The target is the bacterial type II toxin-antitoxin system HicB family antitoxin: MSDSIHVVVARGEKYYVADCMEIAVVTQGRTLDELLANLKEAVALHLGGENLSEFGLSEAPRLVITYETPALTDVA

The starting design is a 76-residue minibinder: MSARKRRRLKRALKQIQDFHKRASLFSEEDKQLVNKAFASAIKDVGVKVTDEQFEAAESSSAAGIEVAREILEENQ

Computed backbone of the complex, before any changes:
Amino acid sequence: MSDSIHVVVARGEKYYVADCMEIAVVTQGRTLDELLANLKEAVALHLGGENLSEFGLSEAPRLVITYETPALTDVA
Amino acid sequence: MSARKRRRLKRALKQIQDFHKRASLFSEEDKQLVNKAFASAIKDVGVKVTDEQFEAAESSSAAGIEVAREILEENQ
């Protein structure tokens, strides 16, 4: 049983893309704020009317969002 | 396939179809990122996905739609 839905975020050219691990939800946004809003909406729609224990989730799951980005620019 | 897995796969299919209608607005890099996430989402439903199906779904949203439909038909 997990209190969290784990979300991996990656950035392409213009869009951030979120991929949920515990549920089949994928969303996109041009900014991280837009992505988060779209992600919350998609998750709510996906889980609406569902028994959360069947997803291995507690009754108030949280989003744990991971976005890996380079810390350093190229050096000469 | 259980009724829940079928419902989850239909929801994933809907997401791919909605993206497919807008795919021309995305760069190839952004489309690749999204299609990779959709292929993962289909697999995460918990249905059997062959390596060929997974690779096809990663390549394009059109192929992802076909993969999801094939799985739904095979498990009616």
């Amino acid at each position: 049983m997990s209190d969290s839905i784990h979300v991996v975020v990656a950035r392409g050219e213009k869009y951030y893309v979120a991929d949920c691990m515990e549920i089949a939800v994928v969303t996109q946004g041009r900014t991280l704020d837009e992505l988060l809003a779209n992600l919350k909406e998609a998750v709510a729609l996906h889980l609406g009317g569902e028994n959360l224990s069947e997803f291995g989730l507690s009754e108030a799951p949280r989003l744990v969002i991971t976005y890996e980005t380079p810390a350093l620019t190229d050096v000469a | 396939m259980s009724a829940r897995k079928r419902r989850r796969l239909k929801r994933a299919l809907k997401q791919i179809q909605d993206f497919h209608k807008r795919a021309s607005l995305f760069s190839e890099e952004d489309k690749q990122l999204v299609n990779k996430a959709f292929a993962s989402a289909i697999k995460d439903v918990g249905v059997k996905v062959t390596d060929e199906q997974f690779e096809a779904a990663e390549s394009s949203s059109a192929a992802g739609i076909e993969v999801a439909r094939e799985i739904l038909e095979e498990n009616q």

The site spans a target loop, G12 to Y15, a strand surface bearing target V17, D19, V26 and Q28, a second loop from target M21 to V25, and a helical patch with target H46, E50, E54 and F55. The binder's first helix reaches that patch, its second lies across the strands, and the connection between them meets the G12 to Y15 target loop.

All structures here are computed, and each effect on binding is a model's judgement of the interface, with nothing measured. Below, target residues are marked as such, and all others belong to the binder. Each candidate is built on the best design so far and compared with it.

What does R8W/F19L do in the first helix?

Prediction: This candidate is predicted to bind worse, so the starting design stays. R8 had hydrogen-bonded to the backbone of target E22 and rested on target F55, while F19 only grazed target Q28. The variant cannot be placed reliably, which leaves its new contacts and the cause of the loss unknown.

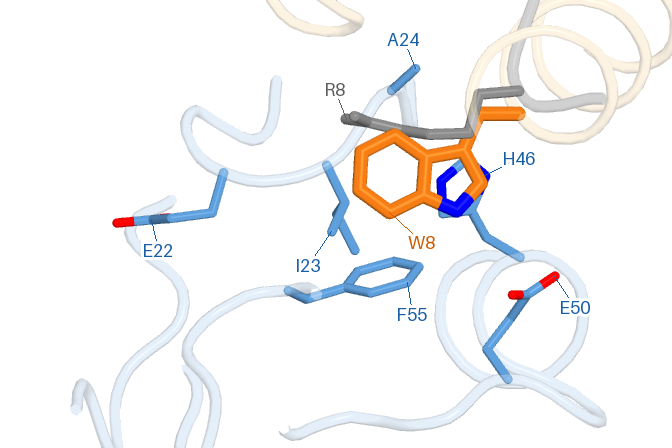
R8W is shown with the old side chain gray, the new one orange, and target residues including E22, H46 and F55 blue. Only one of the repeated predictions is pictured each time, with dashes for its possible hydrogen bonds; some don't hold up in repeat predictions, and the text doesn't count them.

How does V34M/D44R fare in the second helix?

Prediction: It is predicted to bind better, and both swaps carry forward. M34 lies against target V17 and Q28, as valine did. D44 hardly reached the target, whereas R44 forms a salt bridge with target D19 and leans on target M21. Trading a negative charge for a positive one near an acid is a plausible source of the gain.

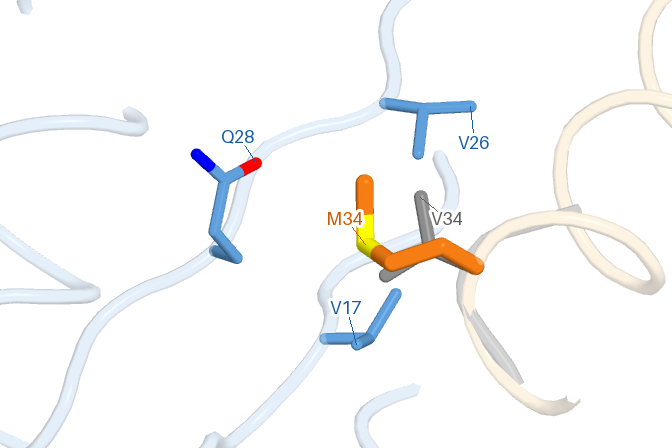
V34M is shown with target V17, V26 and Q28.

What follows from F26V/E29H, around the connecting loop?

Prediction: The pair is predicted to bind far worse and is dropped. F26 had covered target Y15, and E29 had sat against target G12 and E13 despite the like charge. No dependable pose emerges. Losing contact between two aromatic rings may matter, though neither swap is tested alone.

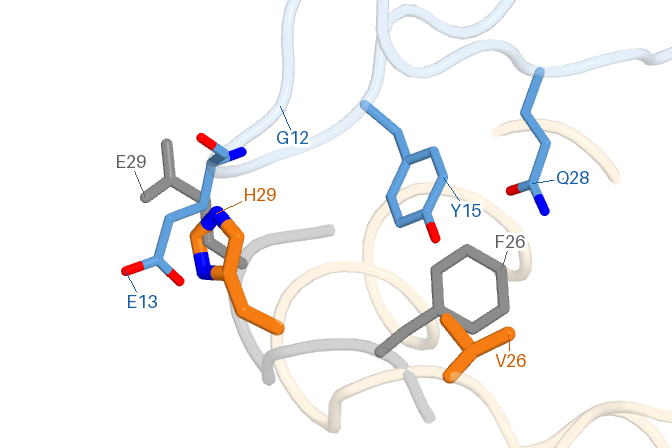
F26V and E29H appear beside target G12, E13, Y15 and Q28.

What about Q15V/E29H, with one swap in each helix?

Prediction: Worse binding is predicted, and neither swap is kept. H29 preserves the contacts with target G12 and E13 without the charge conflict. Q15 had hydrogen-bonded to the backbone of target A24 and V26 and touched target V25, but V15 merely brushes target V26. Valine has no polar side-chain group to make those bonds, which may explain the loss. L33 also leaves target R11.

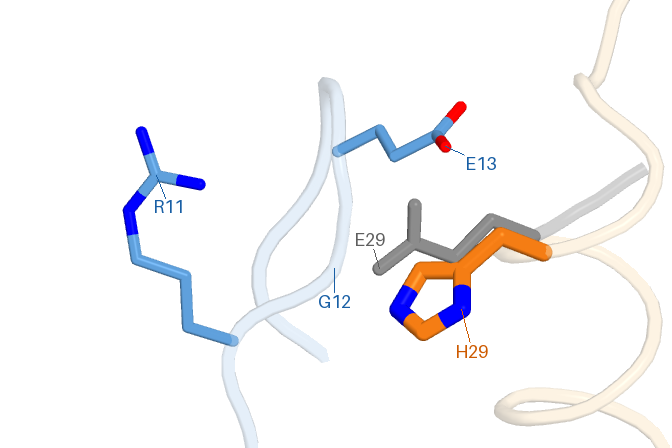
E29H is drawn near target R11, G12 and E13.

How does S27R/E29K fare beside the target loop?

Prediction: It is predicted to bind about the same, so the best design so far stands. R27 replaces serine's hydrogen bond to target E13 with a salt bridge, but also approaches the positive target K14. K29 removes the repulsion with target E13 while giving up most of the old packing. These gains and costs may cancel.

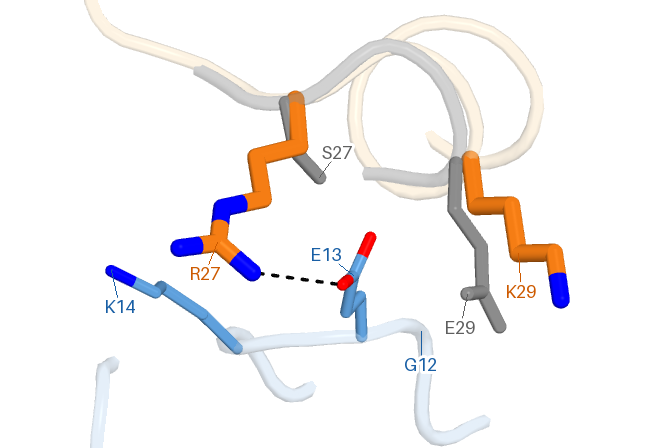
S27R and E29K are shown with target G12, E13 and K14.

What happens with D30K/R44M in the second helix?

Prediction: This candidate is predicted to bind far worse and is set aside. D30 had hydrogen-bonded to the backbone of target E13, K14 and Y15, and R44 had paired with target D19. The new pose is too uncertain to read. Chemically, lysine cannot accept hydrogen bonds from backbone NH groups and methionine cannot form a salt bridge, so either could contribute.

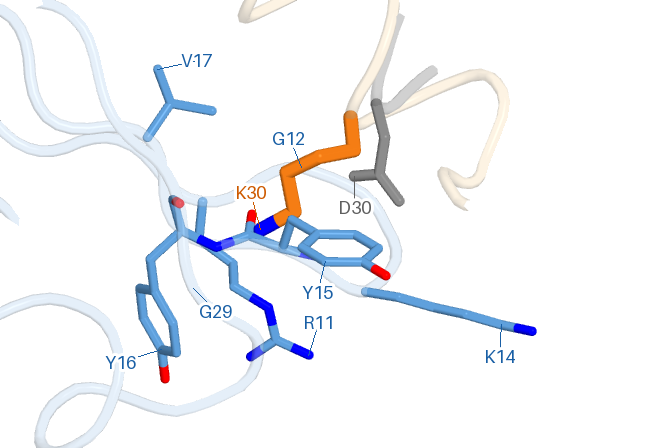
D30K, laid onto the earlier design's pose, is shown with target G12, K14, Y15 and Y16.

What does D30M/A37V do in the same helix?

Prediction: Far worse binding is expected, and both swaps are discarded. Methionine lacks the carboxylate with which D30 held the target loop, and valine adds bulk where A37 fitted against target D19 and V26. With no trustworthy pose, lost hydrogen bonds and crowding remain only possible explanations.

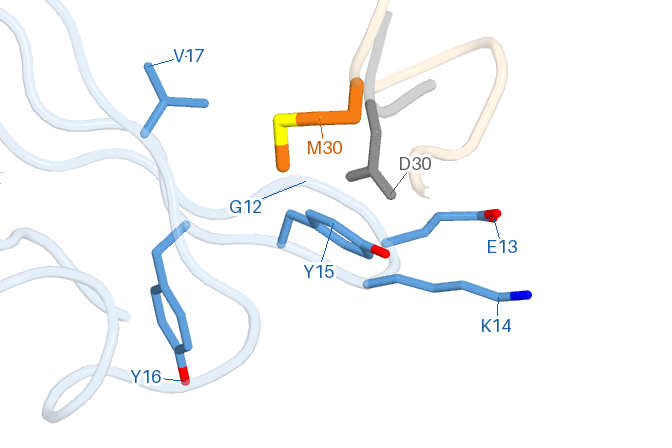
D30M appears with the target stretch from G12 to V17.

How does R4L/R11K fare opposite the helical patch?

Prediction: The candidate is predicted to bind better and becomes the best design so far. R4 had only skimmed target E54, while L4 settles against target E54 and F55. K11 keeps arginine's salt bridge to target E50 and contact with target H46, and adds a hydrogen bond to that histidine's backbone. Nonpolar contact with the phenylalanine ring and the added bond could both help.

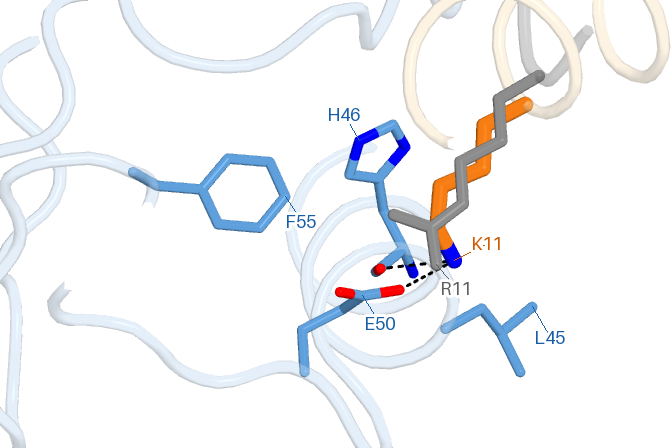
R11K is drawn with target L45, H46, E50 and F55.

What comes of R8V/R44Y, replacing an arginine in each helix?

Prediction: It is predicted to bind far worse, so both arginines stay. R8 had rested on target F55. R44 had paired with target D19, bonded to the backbone of target C20 and touched target M21. The model finds no reliable arrangement, but tyrosine's lack of positive charge is one possible reason.

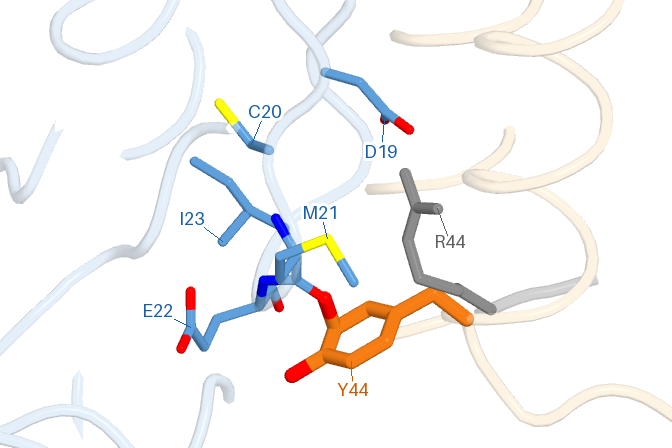
R44Y is shown beside target D19 through I23.

What is the effect of Q15R/S40E?

Prediction: These swaps are predicted to bind worse together and are not retained. In the first helix, R15 keeps glutamine's bond to the backbone of target V26 but loses the one to target A24. In the second, E40 puts a negative charge near target D19, which serine scarcely reached. L4 also slips off target F55, so several losses may add up.

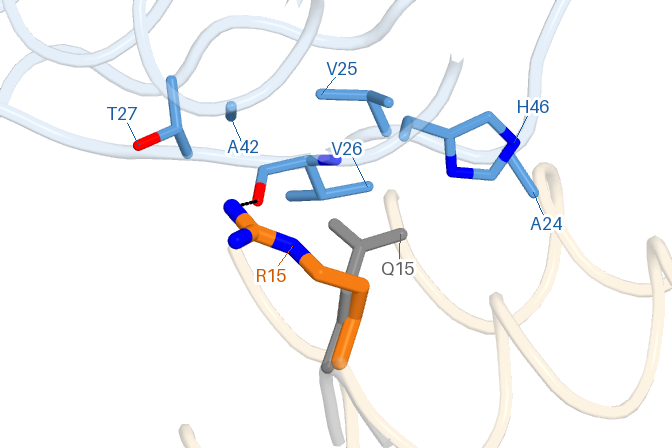
Q15R appears with target A24, V25, V26 and H46.

What does M34V do on its own?

Prediction: Better binding is predicted, and valine carries forward. V34 still meets target V17 and Q28, though it gives up methionine's contact with target V26. Elsewhere, R22 gains a hydrogen bond to target Q28, E29 leaves target G12, and D30 loses its bond to target Y15. These mixed changes do not clearly explain the gain. The result does suggest that D44R drove the earlier V34M/D44R improvement.

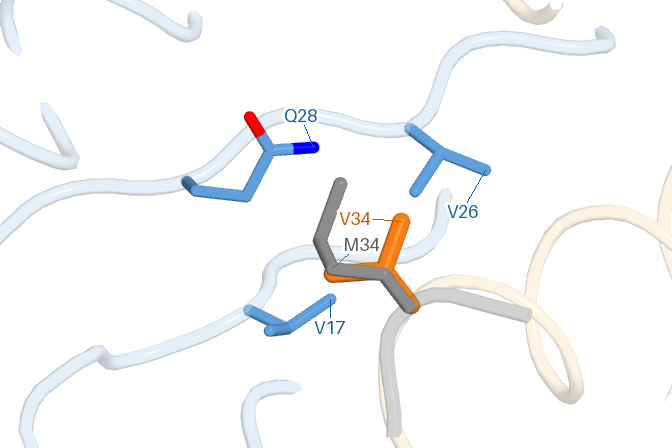
M34V is drawn against target V17, V26 and Q28.

How does R8T/S40R compare?

Prediction: It is predicted to bind better, and both swaps are adopted. R8 had bonded to the backbone of target E54 and lain on target F55, whereas T8 only brushes target H46 and F55. R40 turns serine's marginal contact with target D19 into a salt bridge, and R44 gains a bond to the backbone of target M21. The added pairing around that acid plausibly outweighs the contacts given up in the first helix.

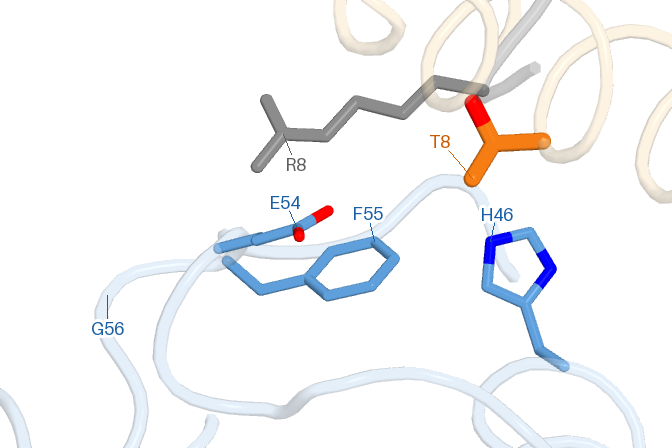
R8T is shown near target H46, E54 and F55.

What happens with A12V/L25E in the first helix?

Prediction: This pair is predicted to bind better and joins the best design so far. Position 12 hardly touches target A24 with either side chain. L25 had no lasting contact, but E25 hydrogen-bonds to target Y15, whose hydroxyl suits a carboxylate partner. That bond is the likelier explanation, although the swaps are not separated.

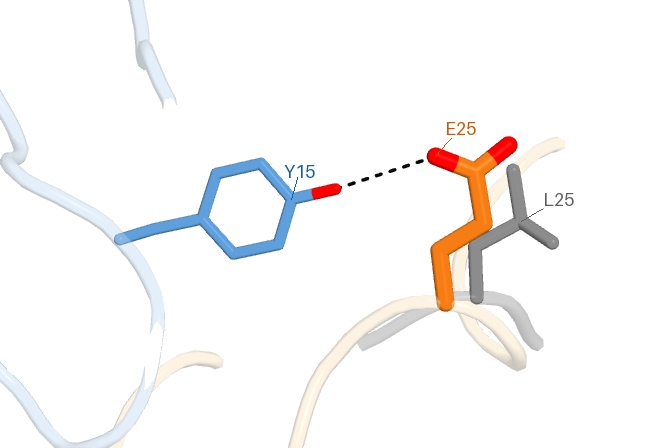
L25E is drawn with target Y15.

What does F26V/D30Q do at the target loop?

Prediction: Binding is predicted to be far worse, and the candidate is dropped. V26 still touches target Y15 but lacks phenylalanine's reach to target Q28. Q30 bonds to the backbone of target Y15 but loses aspartate's bonds to target E13 and K14. E25 also lets go of target Y15, and V34 of target V17. A smaller nonpolar group and a longer, neutral amide together appear to loosen this region.

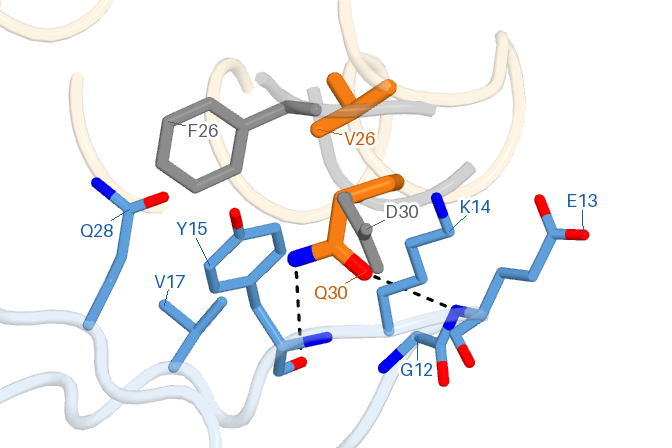
F26V and D30Q appear with target E13, K14, Y15 and Q28.

How does L4R/A41I fare?

Prediction: It is predicted to bind worse, so L4 and A41 remain. R4 keeps leucine's contact with target E54 but loses target F55. I41 extends alanine's contact with target A24 to target V25 and V26, while nearby R44 loses its bond to target M21 and its contact with target I23. The bulkier residue may displace its neighbor, or the lost leucine packing may be responsible.

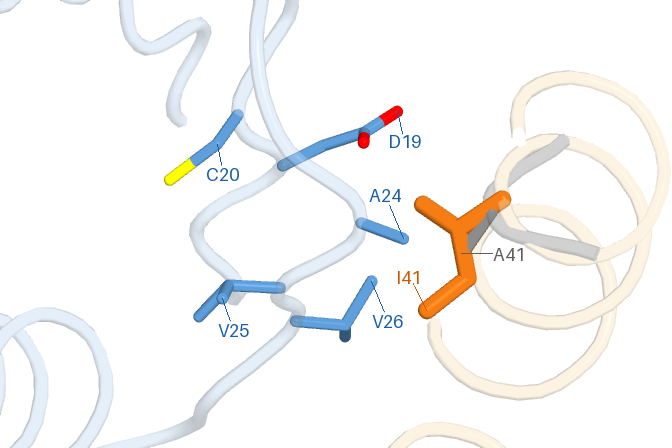
A41I is shown with target D19, A24, V25 and V26.

What follows from L33I/A37H, facing the strands?

Prediction: The model predicts worse binding, and neither swap carries forward. I33 keeps target V17 but loses leucine's contact with target A10. H37 retains alanine's contacts, reaches target V17 and hydrogen-bonds to target D19. However, R40 loses its salt bridge to that acid and E25 its bond to target Y15, so histidine's new contacts may come at the cost of more useful ones.

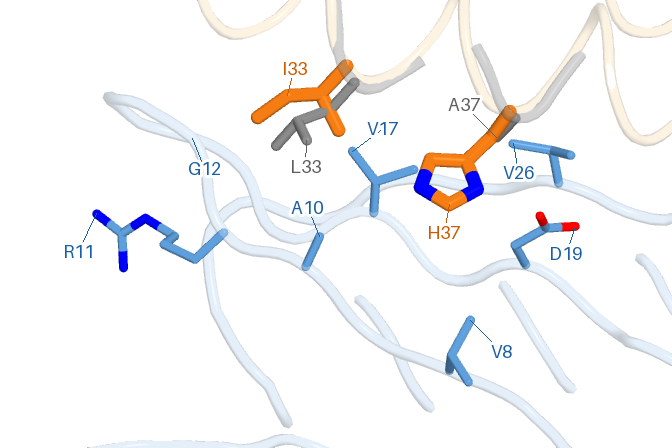
L33I and A37H are drawn with target A10, V17, D19 and V26.

What is the effect of R22S/D30Y, on either side of the connecting loop?

Prediction: This candidate is predicted to bind worse and is not kept. R22 had lightly touched target Y15 and Q28, and S22 makes no consistent contact. Y30 lies against target Y15, Y16 and Q28 and bonds to the backbone of target Y16, but aspartate's bonds to the loop disappear. So do the hydrogen bonds from E25 and S27, suggesting that the ring's packing does not replace the polar network.

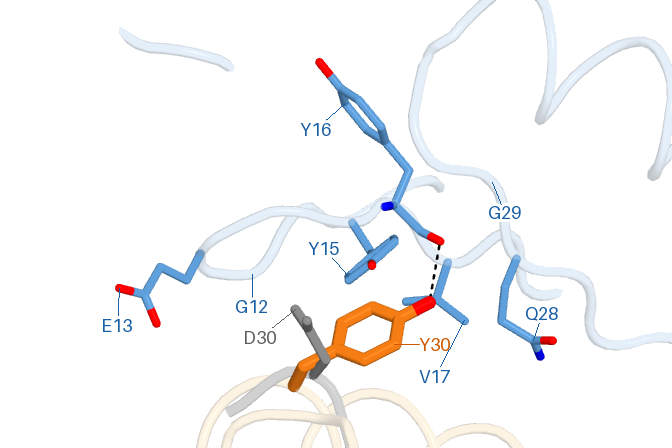
D30Y appears with target E13, Y15, Y16 and Q28.

The best design overall, predicted to bind far better than the start, carries R4L/R8T/R11K/A12V/L25E/S40R/D44R: MSALKRRTLKKVLKQIQDFHKRASEFSEEDKQLVNKAFARAIKRVGVKVTDEQFEAAESSSAAGIEVAREILEENQ

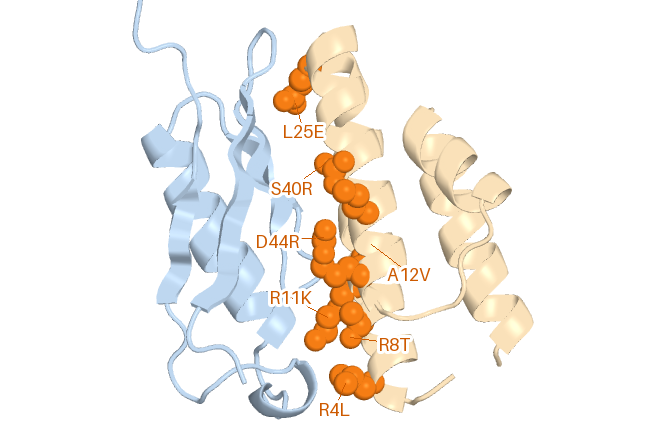
The whole final complex is shown with the target pale blue, the binder pale orange, and side chains that differ from the start as orange spheres.

Because most swaps come in pairs, preferences at single positions are largely inferred. At the target loop, the predictions favor a short carboxylate, D30, to bond with the backbone of target E13 to Y15. They also favor aromatic F26 against target Y15, with E25 as its hydrogen-bond partner. Along the strands, they favor positive R40 and R44 around target D19, nonpolar L33 and V34 over target V17, and small A37 and A41. In the first helix, they favor the amide of Q15 for the backbone of target A24 and V26, K11 for target H46 and E50, and nonpolar L4 for target F55.

The predictions argue against replacing D30 or Q15, shrinking F26, removing the positive charge at 44, or placing an acid near target D19. They also caution against bulk at 37 and 41, where added contacts coincide with losses at the neighboring arginines.